# Nanobody mutants against a PilZ domain-containing protein

The target is a PilZ domain-containing protein from Nitrospirota.

Target sequence: MEKRKSRRIPVRLEAFILTGEKTYMGSIENVSEDGFEYLVESPIMVPEDFHYEKTVEIYFQIPSGEAVHMYCTVKWLSKRSSVDEPLTIGVKIAVPSPKFSGLIQTLDIVSVN

Starting nanobody, numbered sequentially along the chain: QVQLQESGGGLVQPGGSLRLSCAASGDIRRFSMMGWYRQSPGKQRELVATIFSNGTTYHVYSVKGRFTISRENAKNAWYLQMNSLKPEDTGVYYCHASISPDYDSWGQGTQVTVSS

The two are predicted to dock like this:
Amino acid sequence: MEKRKSRRIPVRLEAFILTGEKTYMGSIENVSEDGFEYLVESPIMVPEDFHYEKTVEIYFQIPSGEAVHMYCTVKWLSKRSSVDEPLTIGVKIAVPSPKFSGLIQTLDIVSVN
Amino acid sequence: QVQLQESGGGLVQPGGSLRLSCAASGDIRRFSMMGWYRQSPGKQRELVATIFSNGTTYHVYSVKGRFTISRENAKNAWYLQMNSLKPEDTGVYYCHASISPDYDSWGQGTQVTVSS
């Protein structure tokens, strides 16, 4: 059983996932210090492009205008009733970039009232 | 450090065309992605188009069908062909490259003004 090390903060950030062979468009739906959930919005032609422990890259722009690019490992995939349902994946960030950590700190300040 | 330099901006009438160029100081075959962003007055910088190392391209909805990103590996350059320009396309256009995770570079920007 995997436990989260830190609180998940809801967000909605458009992002690309690079699998080496393909590029997917979607959105980051929540973040923590070392992970996030990603909703795949582009058509998924090959669901096997996302499997447990696959190393992928995430690329997105944070609200400050800076670009974030990190290696991630797929930790889980949502179960789907049909191929028409969007795929959600959970990932662990290999080494969180300072830009990403700064985003988390900024979001923590705003969300903690 | 990889350096990027934009060129090709200017003033054009609505419906006109411009081609932006981005020259890189490094071998772009090794870049994970190369792209174009724009910033309109009073707004944050936004993605316009991206080309990935595998050749896949992406264009945001507002420019799809009008703008085309491309690259020339031999010249270490990528381009944005902008057709059917509208006043809302006015802004400073920046090229950007993400060479690898945690390693990216921005150009200094080139002004595009679409006005009659």

All structures and binding effects described here come from computation, not from measurement.

## CDR2 and CDR3 along the target's strands

The first mutant, T56D/Y103E, is predicted to strengthen binding over the starting design. In CDR2, Thr56 only grazes target Thr23, whereas Asp56 rests against it and hydrogen bonds to its backbone. Position 103 in CDR3 makes no lasting target contact as either residue. Elsewhere, the binder's Met33 gains contact with target His69, while its Asp102 loses a backbone hydrogen bond to that histidine. The carboxylate at 56, a good hydrogen bond acceptor, plausibly helps, but neither mutation is tested alone. Both carry forward as the baseline.

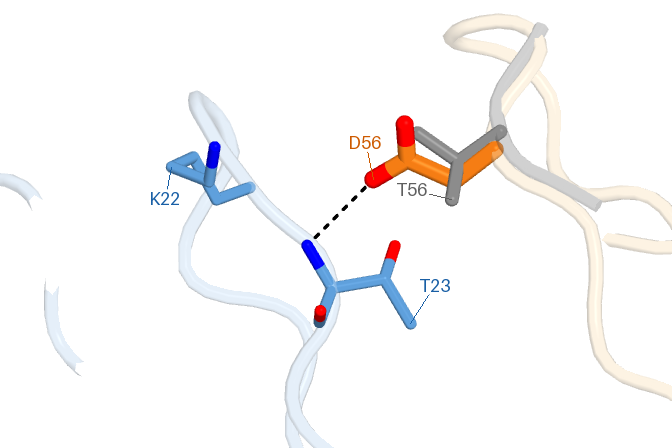
T56D beside target Lys22 and Thr23, with the old side chain in gray, the new one in orange and target residues in blue. Here and below, any dashes link polar atoms that lie close in one sampled model; some don't hold up in repeat predictions, and the text doesn't count them.

H96N/P101L, both in CDR3, is a far poorer predicted binder. In the baseline, His96 lightly touches target Tyr59 and Ala67, and Pro101 lies against target His69, Met70 and Tyr71. The mutant has no reliable modelled pose, so its contacts cannot be read. Proline restricts the backbone as well as supplying a nonpolar surface, and leucine may let the loop lose its shape, although H96N could also contribute. The baseline stands.

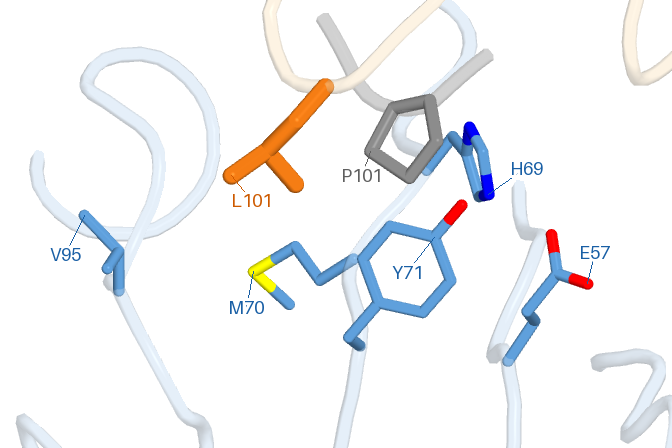
P101L with target Glu57, His69, Met70 and Tyr71.

For D56V/Y58V in CDR2, the predicted effect is strongly negative, and the nanobody cannot be placed with confidence. Valine has no side-chain acceptor to replace the hydrogen bond from Asp56 to target Thr23. It also offers much less surface than Tyr58, whose ring covers target Phe16 and Met25. Either loss could matter, and both mutations are dropped.

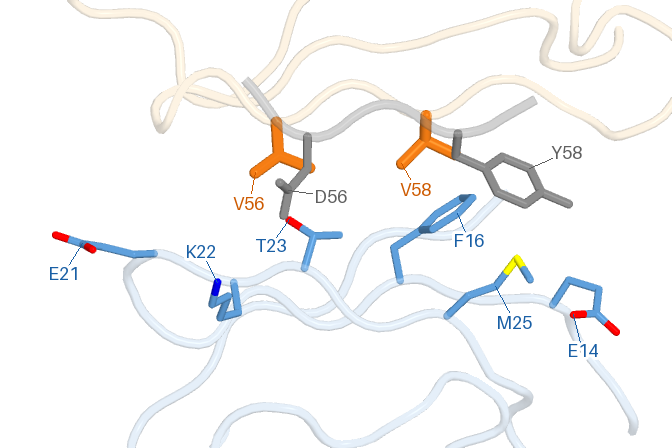
D56V/Y58V near target Phe16, Lys22, Thr23 and Met25.

S98R/P101E is predicted to destabilize the complex severely. The binder's Ser98 hydrogen bonds to target His69, and Pro101 covers the strand from that histidine to Tyr71. The mutations put long, charged side chains at both of these compact CDR3 positions, and no dependable pose results. Crowding or a change in loop shape is a reasonable guess, but the two effects cannot be separated. The baseline is retained.

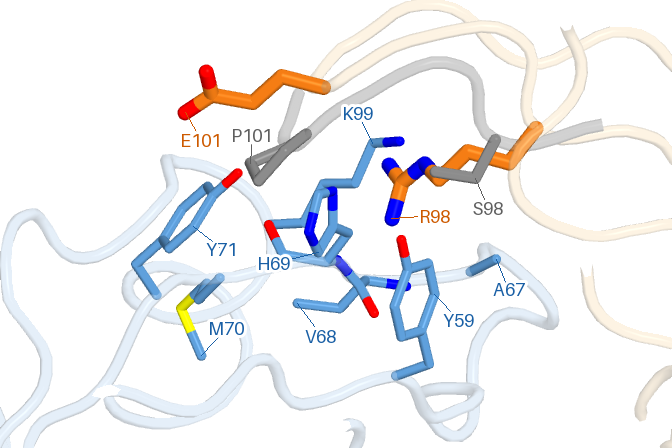
S98R/P101E near target Tyr59, His69, Met70 and Tyr71.

With F52Y/D102L, binding is predicted to weaken sharply, leaving the binding geometry uncertain. Phe52 in CDR2 sits against target Phe16, Leu18 and Thr23, a largely nonpolar patch where an added hydroxyl might lack room or a partner. Asp102 in CDR3 only skims target His69, Ser97 and Pro98, so any cost of leucine there is hard to trace to contacts. Neither mutation is kept.

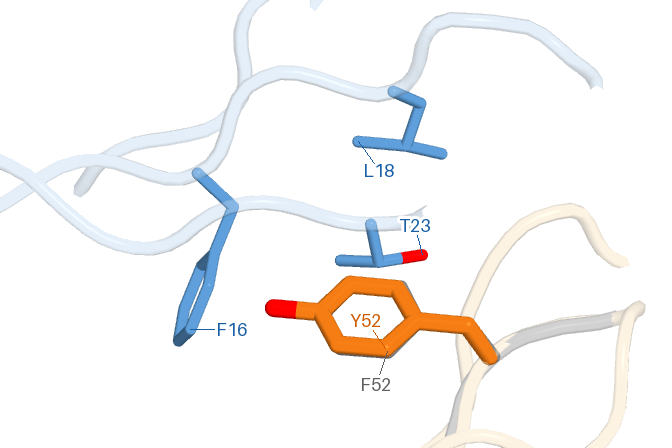
F52Y, laid onto the earlier design's pose, with target Phe16, Leu18 and Thr23.

S100T leaves predicted binding essentially unchanged. Serine and threonine at this CDR3 position both just brush target His69. Threonine keeps the hydroxyl and adds a methyl group that appears neither to help nor to obstruct. The baseline keeps Ser100.

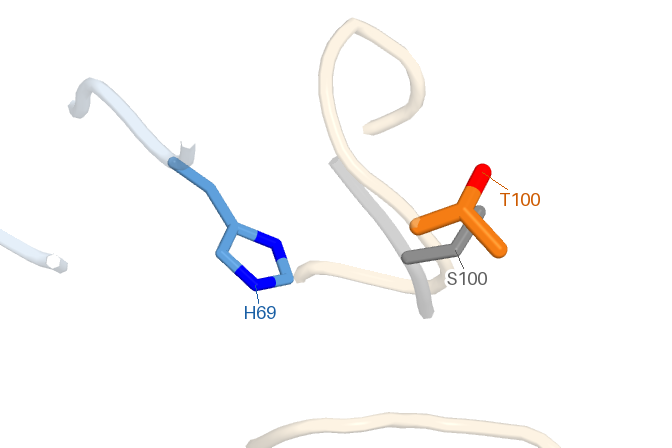
S100T beside target His69.

The predicted effect of D56M/Y58G/D102Y is negative by a wide margin, with no trustworthy pose. Methionine gives up the carboxylate that bonds to the backbone of target Thr23, and glycine removes the whole side chain covering target Phe16 and Met25. Tyrosine adds bulk at 102, where the binder had only light contact. The CDR2 losses are the more obvious suspects, though none of the mutations is isolated and none is carried forward.

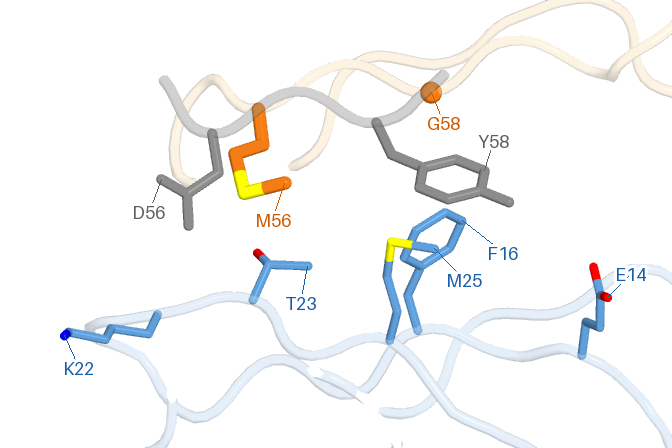
D56M/Y58G near target Phe16, Lys22, Thr23 and Met25.

F52Y/Y58W is predicted to weaken binding greatly. The binder's Phe52 and Tyr58 both meet target Phe16, with the first also reaching Leu18 and Thr23 and the second Met25. Both positions stay aromatic, yet the model finds no convincing arrangement. Enlarging two rings that share a target residue may overfill the patch. F52Y has now appeared in two much poorer mutants, but never alone. The baseline is unchanged.

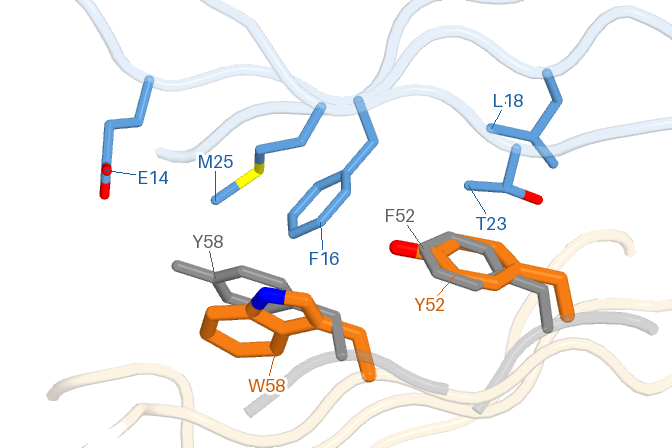
F52Y/Y58W with target Phe16, Leu18, Thr23 and Met25.

## CDR1 and CDR2 near target His69 and Thr23

The single CDR1 mutation S32Y is predicted to be highly destabilizing to the complex. Ser32 makes only glancing contact with target Leu18, Glu57 and His69, and the tyrosine mutant cannot be positioned reliably. A large ring probably does not fit there, which shows that light contact need not mean spare room. Ser32 stays.

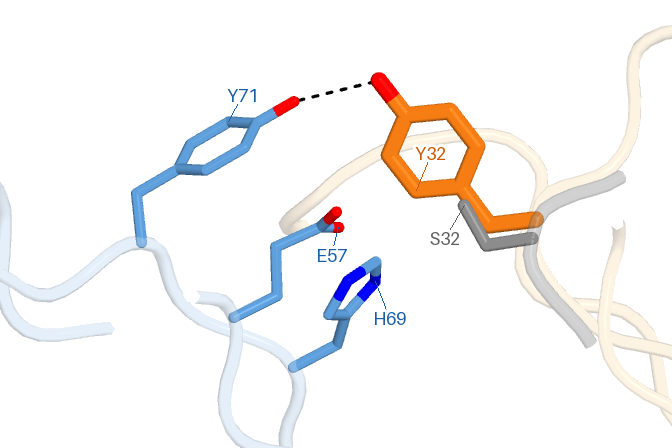
S32Y near target Glu57, His69 and Tyr71.

M33Y/D56E/T57K is a better predicted binder than the baseline. In CDR1, Tyr33 contacts target Tyr59 and His69, as methionine did. Glu56 keeps the hydrogen bond to the backbone of target Thr23, adds another to that residue, and forms a salt bridge with target Lys22 in the adjoining loop. Position 57 in CDR2 has no steady target contact before or after. Glutamate's extra methylene, which could bring its charge within reach of the lysine, is the most visible explanation, though the credit is shared. All three mutations enter the new baseline.

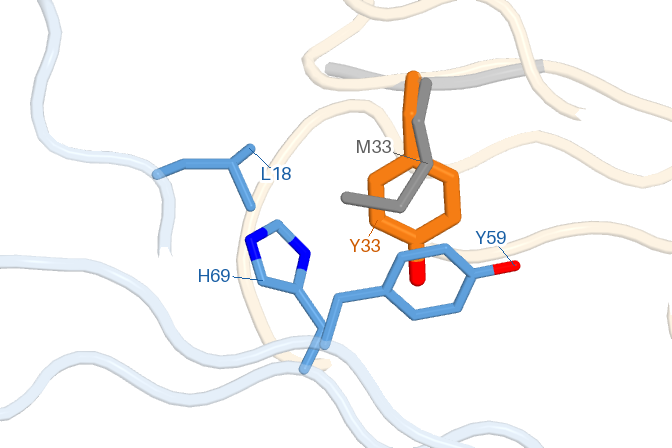
M33Y with target Leu18, Tyr59 and His69.

## CDR3 at the target's helix, and CDR2 across its strands

S100T/D104W has a large negative predicted effect and yields no credible pose. Ser100 only grazes target His69 and Tyr71, but Asp104, also in CDR3, forms a salt bridge with target Lys99 in a helix. Tryptophan cannot replace that charge pairing. Since S100T was neutral on the earlier baseline, D104W is the likelier cause. Neither is adopted.

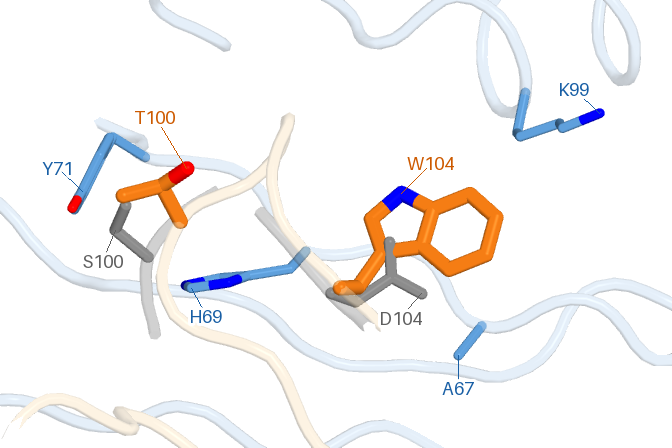
S100T/D104W near target Ala67, His69, Tyr71 and Lys99.

Y58H/D104W is also predicted to weaken binding drastically. Besides removing the acid that pairs with target Lys99, it puts a smaller, more polar ring in place of the Tyr58 that covers target Phe16 and Met25. The pose is too uncertain to show what histidine does there, and the baseline holds.

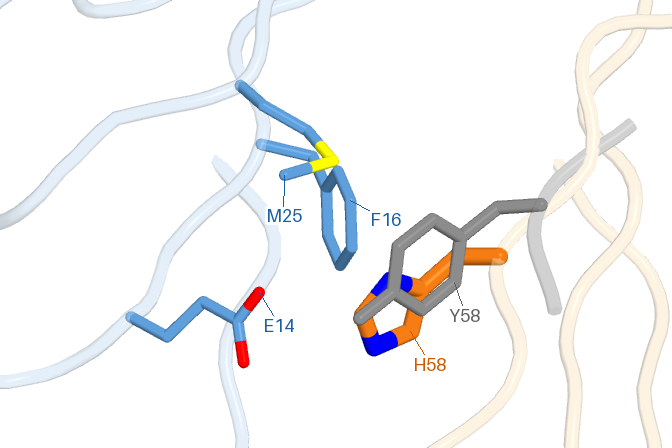
Y58H near target Glu14, Phe16 and Met25.

On its own, D104W is a much poorer predicted binder, again without a reliable pose. This mutation is therefore enough to account for the preceding two results. The lost salt bridge to target Lys99 is the natural inference, although the bulk of the indole ring could also disturb CDR3. Asp104 remains.

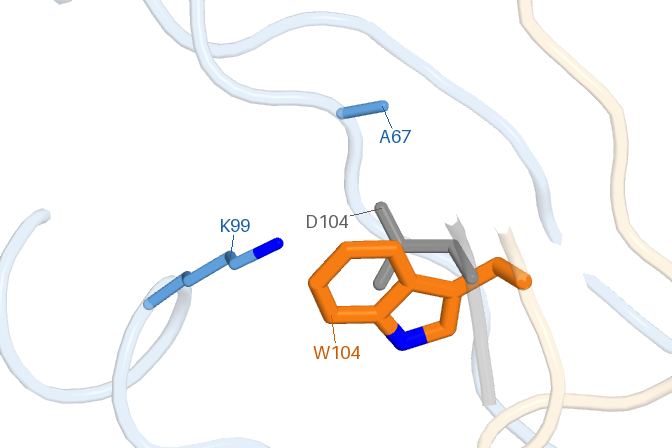
D104W with target Ala67 and Lys99.

E56D/S100T/D104W is predicted to destabilize the complex heavily, and its placement is unresolved. It shortens the acid that reaches target Lys22, makes a small change beside target His69, and removes the acid facing target Lys99. Because D104W alone has so large an effect, this mutant says little about the other two mutations. It is set aside.

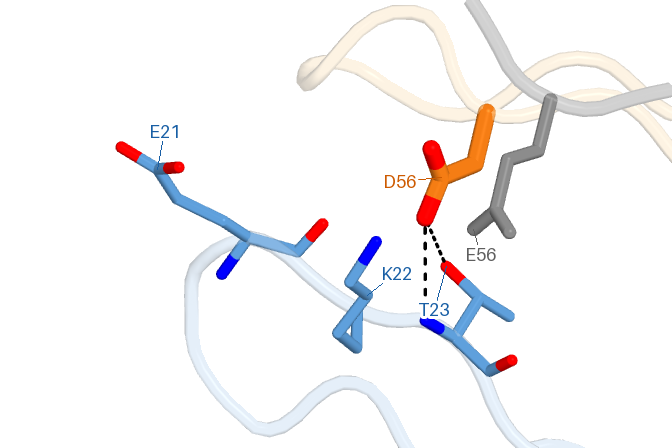
E56D near target Glu21, Lys22 and Thr23.

For Y58H/S100T, the predicted effect is negative. His58 still lies against target Phe16 and Met25, and Thr100 brushes target His69 and Tyr71 as serine did. The binder's Asn54 even gains a hydrogen bond to the backbone of target Glu21, so no lost contact explains the result. Given the earlier neutrality of S100T, histidine probably covers the nonpolar patch less well than tyrosine. The baseline keeps both of its residues.

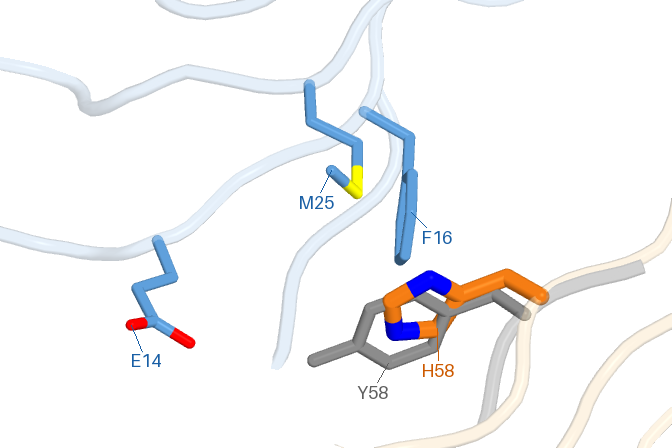
Y58H with target Glu14, Phe16 and Met25.

E56D/Y58H/S100T is predicted to weaken binding relative to the baseline. Asp56 retains the hydrogen bonds to target Thr23 but loses the salt bridge with Lys22, consistent with its shorter reach. His58 keeps the partners tyrosine had, and Thr100 only skims target His69. The binder's Asn54 gains a hydrogen bond to target Thr23, while Phe52 loses contact with target Leu18. Y58H/S100T is already unfavorable, so the cost of E56D itself is unclear. None is carried forward.

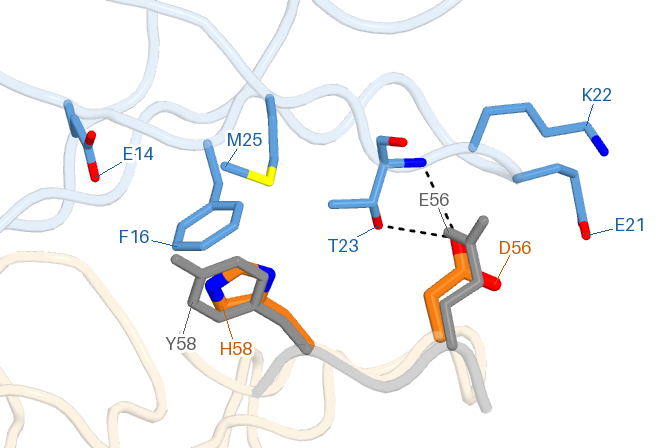
E56D/Y58H near target Phe16, Lys22, Thr23 and Met25.

## CDR1 and CDR3 around target Tyr59 and His69

Y33L is predicted to stabilize the complex. Leu33 stays against target Tyr59 but gives up tyrosine's contact with His69. Elsewhere, the binder's Ser98 gains close contact with that histidine, His96 with target Ala67, and Glu56 with target Thr23. A more compact hydrophobic side chain may let the surrounding loops settle closer to the target. Leu33 joins the baseline.

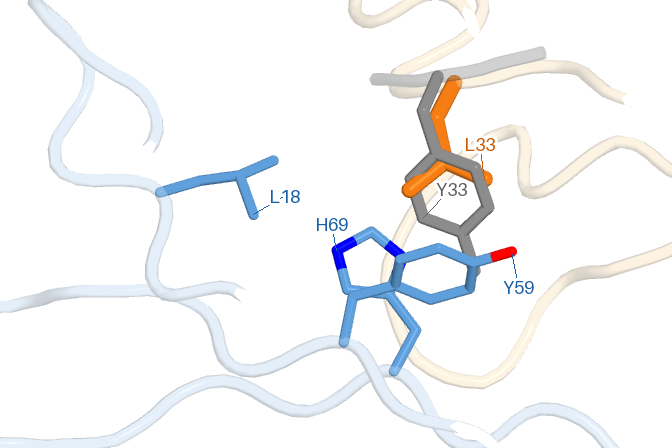
Y33L with target Leu18, Tyr59 and His69.

S98T makes a far poorer predicted binder, with no well-defined pose. Ser98 both touches and hydrogen bonds to target His69. Threonine retains the hydroxyl, so its added methyl group may crowd the site or alter the CDR3 backbone. A tight fit would also agree with the earlier mutant carrying Arg98. The baseline keeps serine.

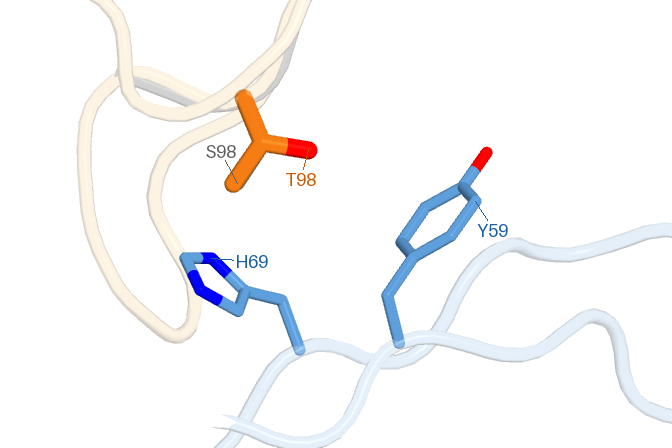
S98T beside target Tyr59 and His69.

## What this target wants from a binder

The best design carries M33L/T56E/T57K/Y103E. It is a far better predicted binder than the starting nanobody, and its interface is modelled with confidence.

Final sequence: QVQLQESGGGLVQPGGSLRLSCAASGDIRRFSLMGWYRQSPGKQRELVATIFSNGEKYHVYSVKGRFTISRENAKNAWYLQMNSLKPEDTGVYYCHASISPDEDSWGQGTQVTVSS

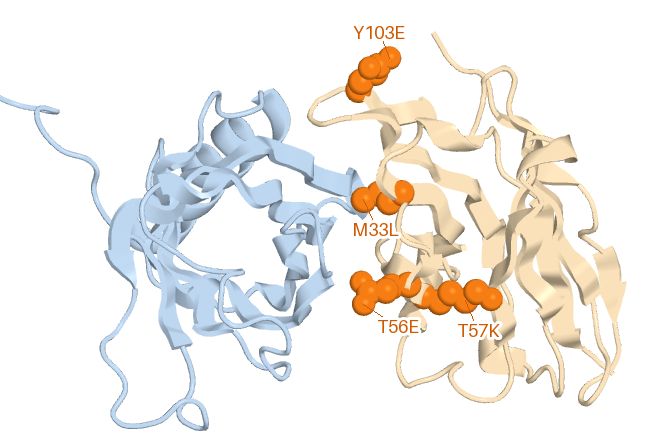
The whole final complex, with the target in pale blue, the binder in pale orange and side chains that differ from the start as orange spheres.

The predictions favor aromatic cover of the target's nonpolar strand surface, with Phe52 over target Phe16, Leu18 and Thr23, and Tyr58 over target Phe16 and Met25. They also favor acids facing the target's lysines. Glu56 reaches Lys22 while hydrogen bonding to Thr23, and Asp104 pairs with Lys99.

Around target Tyr59 and His69, the favored side chains are compact: hydrophobic Leu33, small Ser32, hydrogen-bonding Ser98, and Pro101 along the strand. In the final model, His96 meets target Ala67 and Asp102 again makes its backbone hydrogen bond with target His69. The framework contributes too, with Tyr37 bonding to target Tyr59, Arg45 and Leu47 making backbone hydrogen bonds to target Gln61, and Gln44 touching target Ser64, though none of these was varied. Lys57 and Glu103 have no demonstrated role of their own, and position 100 tolerates threonine.

The predictions argue most directly against tyrosine at 32, threonine at 98 and tryptophan at 104, each tested alone. They also disfavor replacing Phe52, Tyr58 or Pro101, or removing the acid at 56, although that evidence comes only from combined mutations.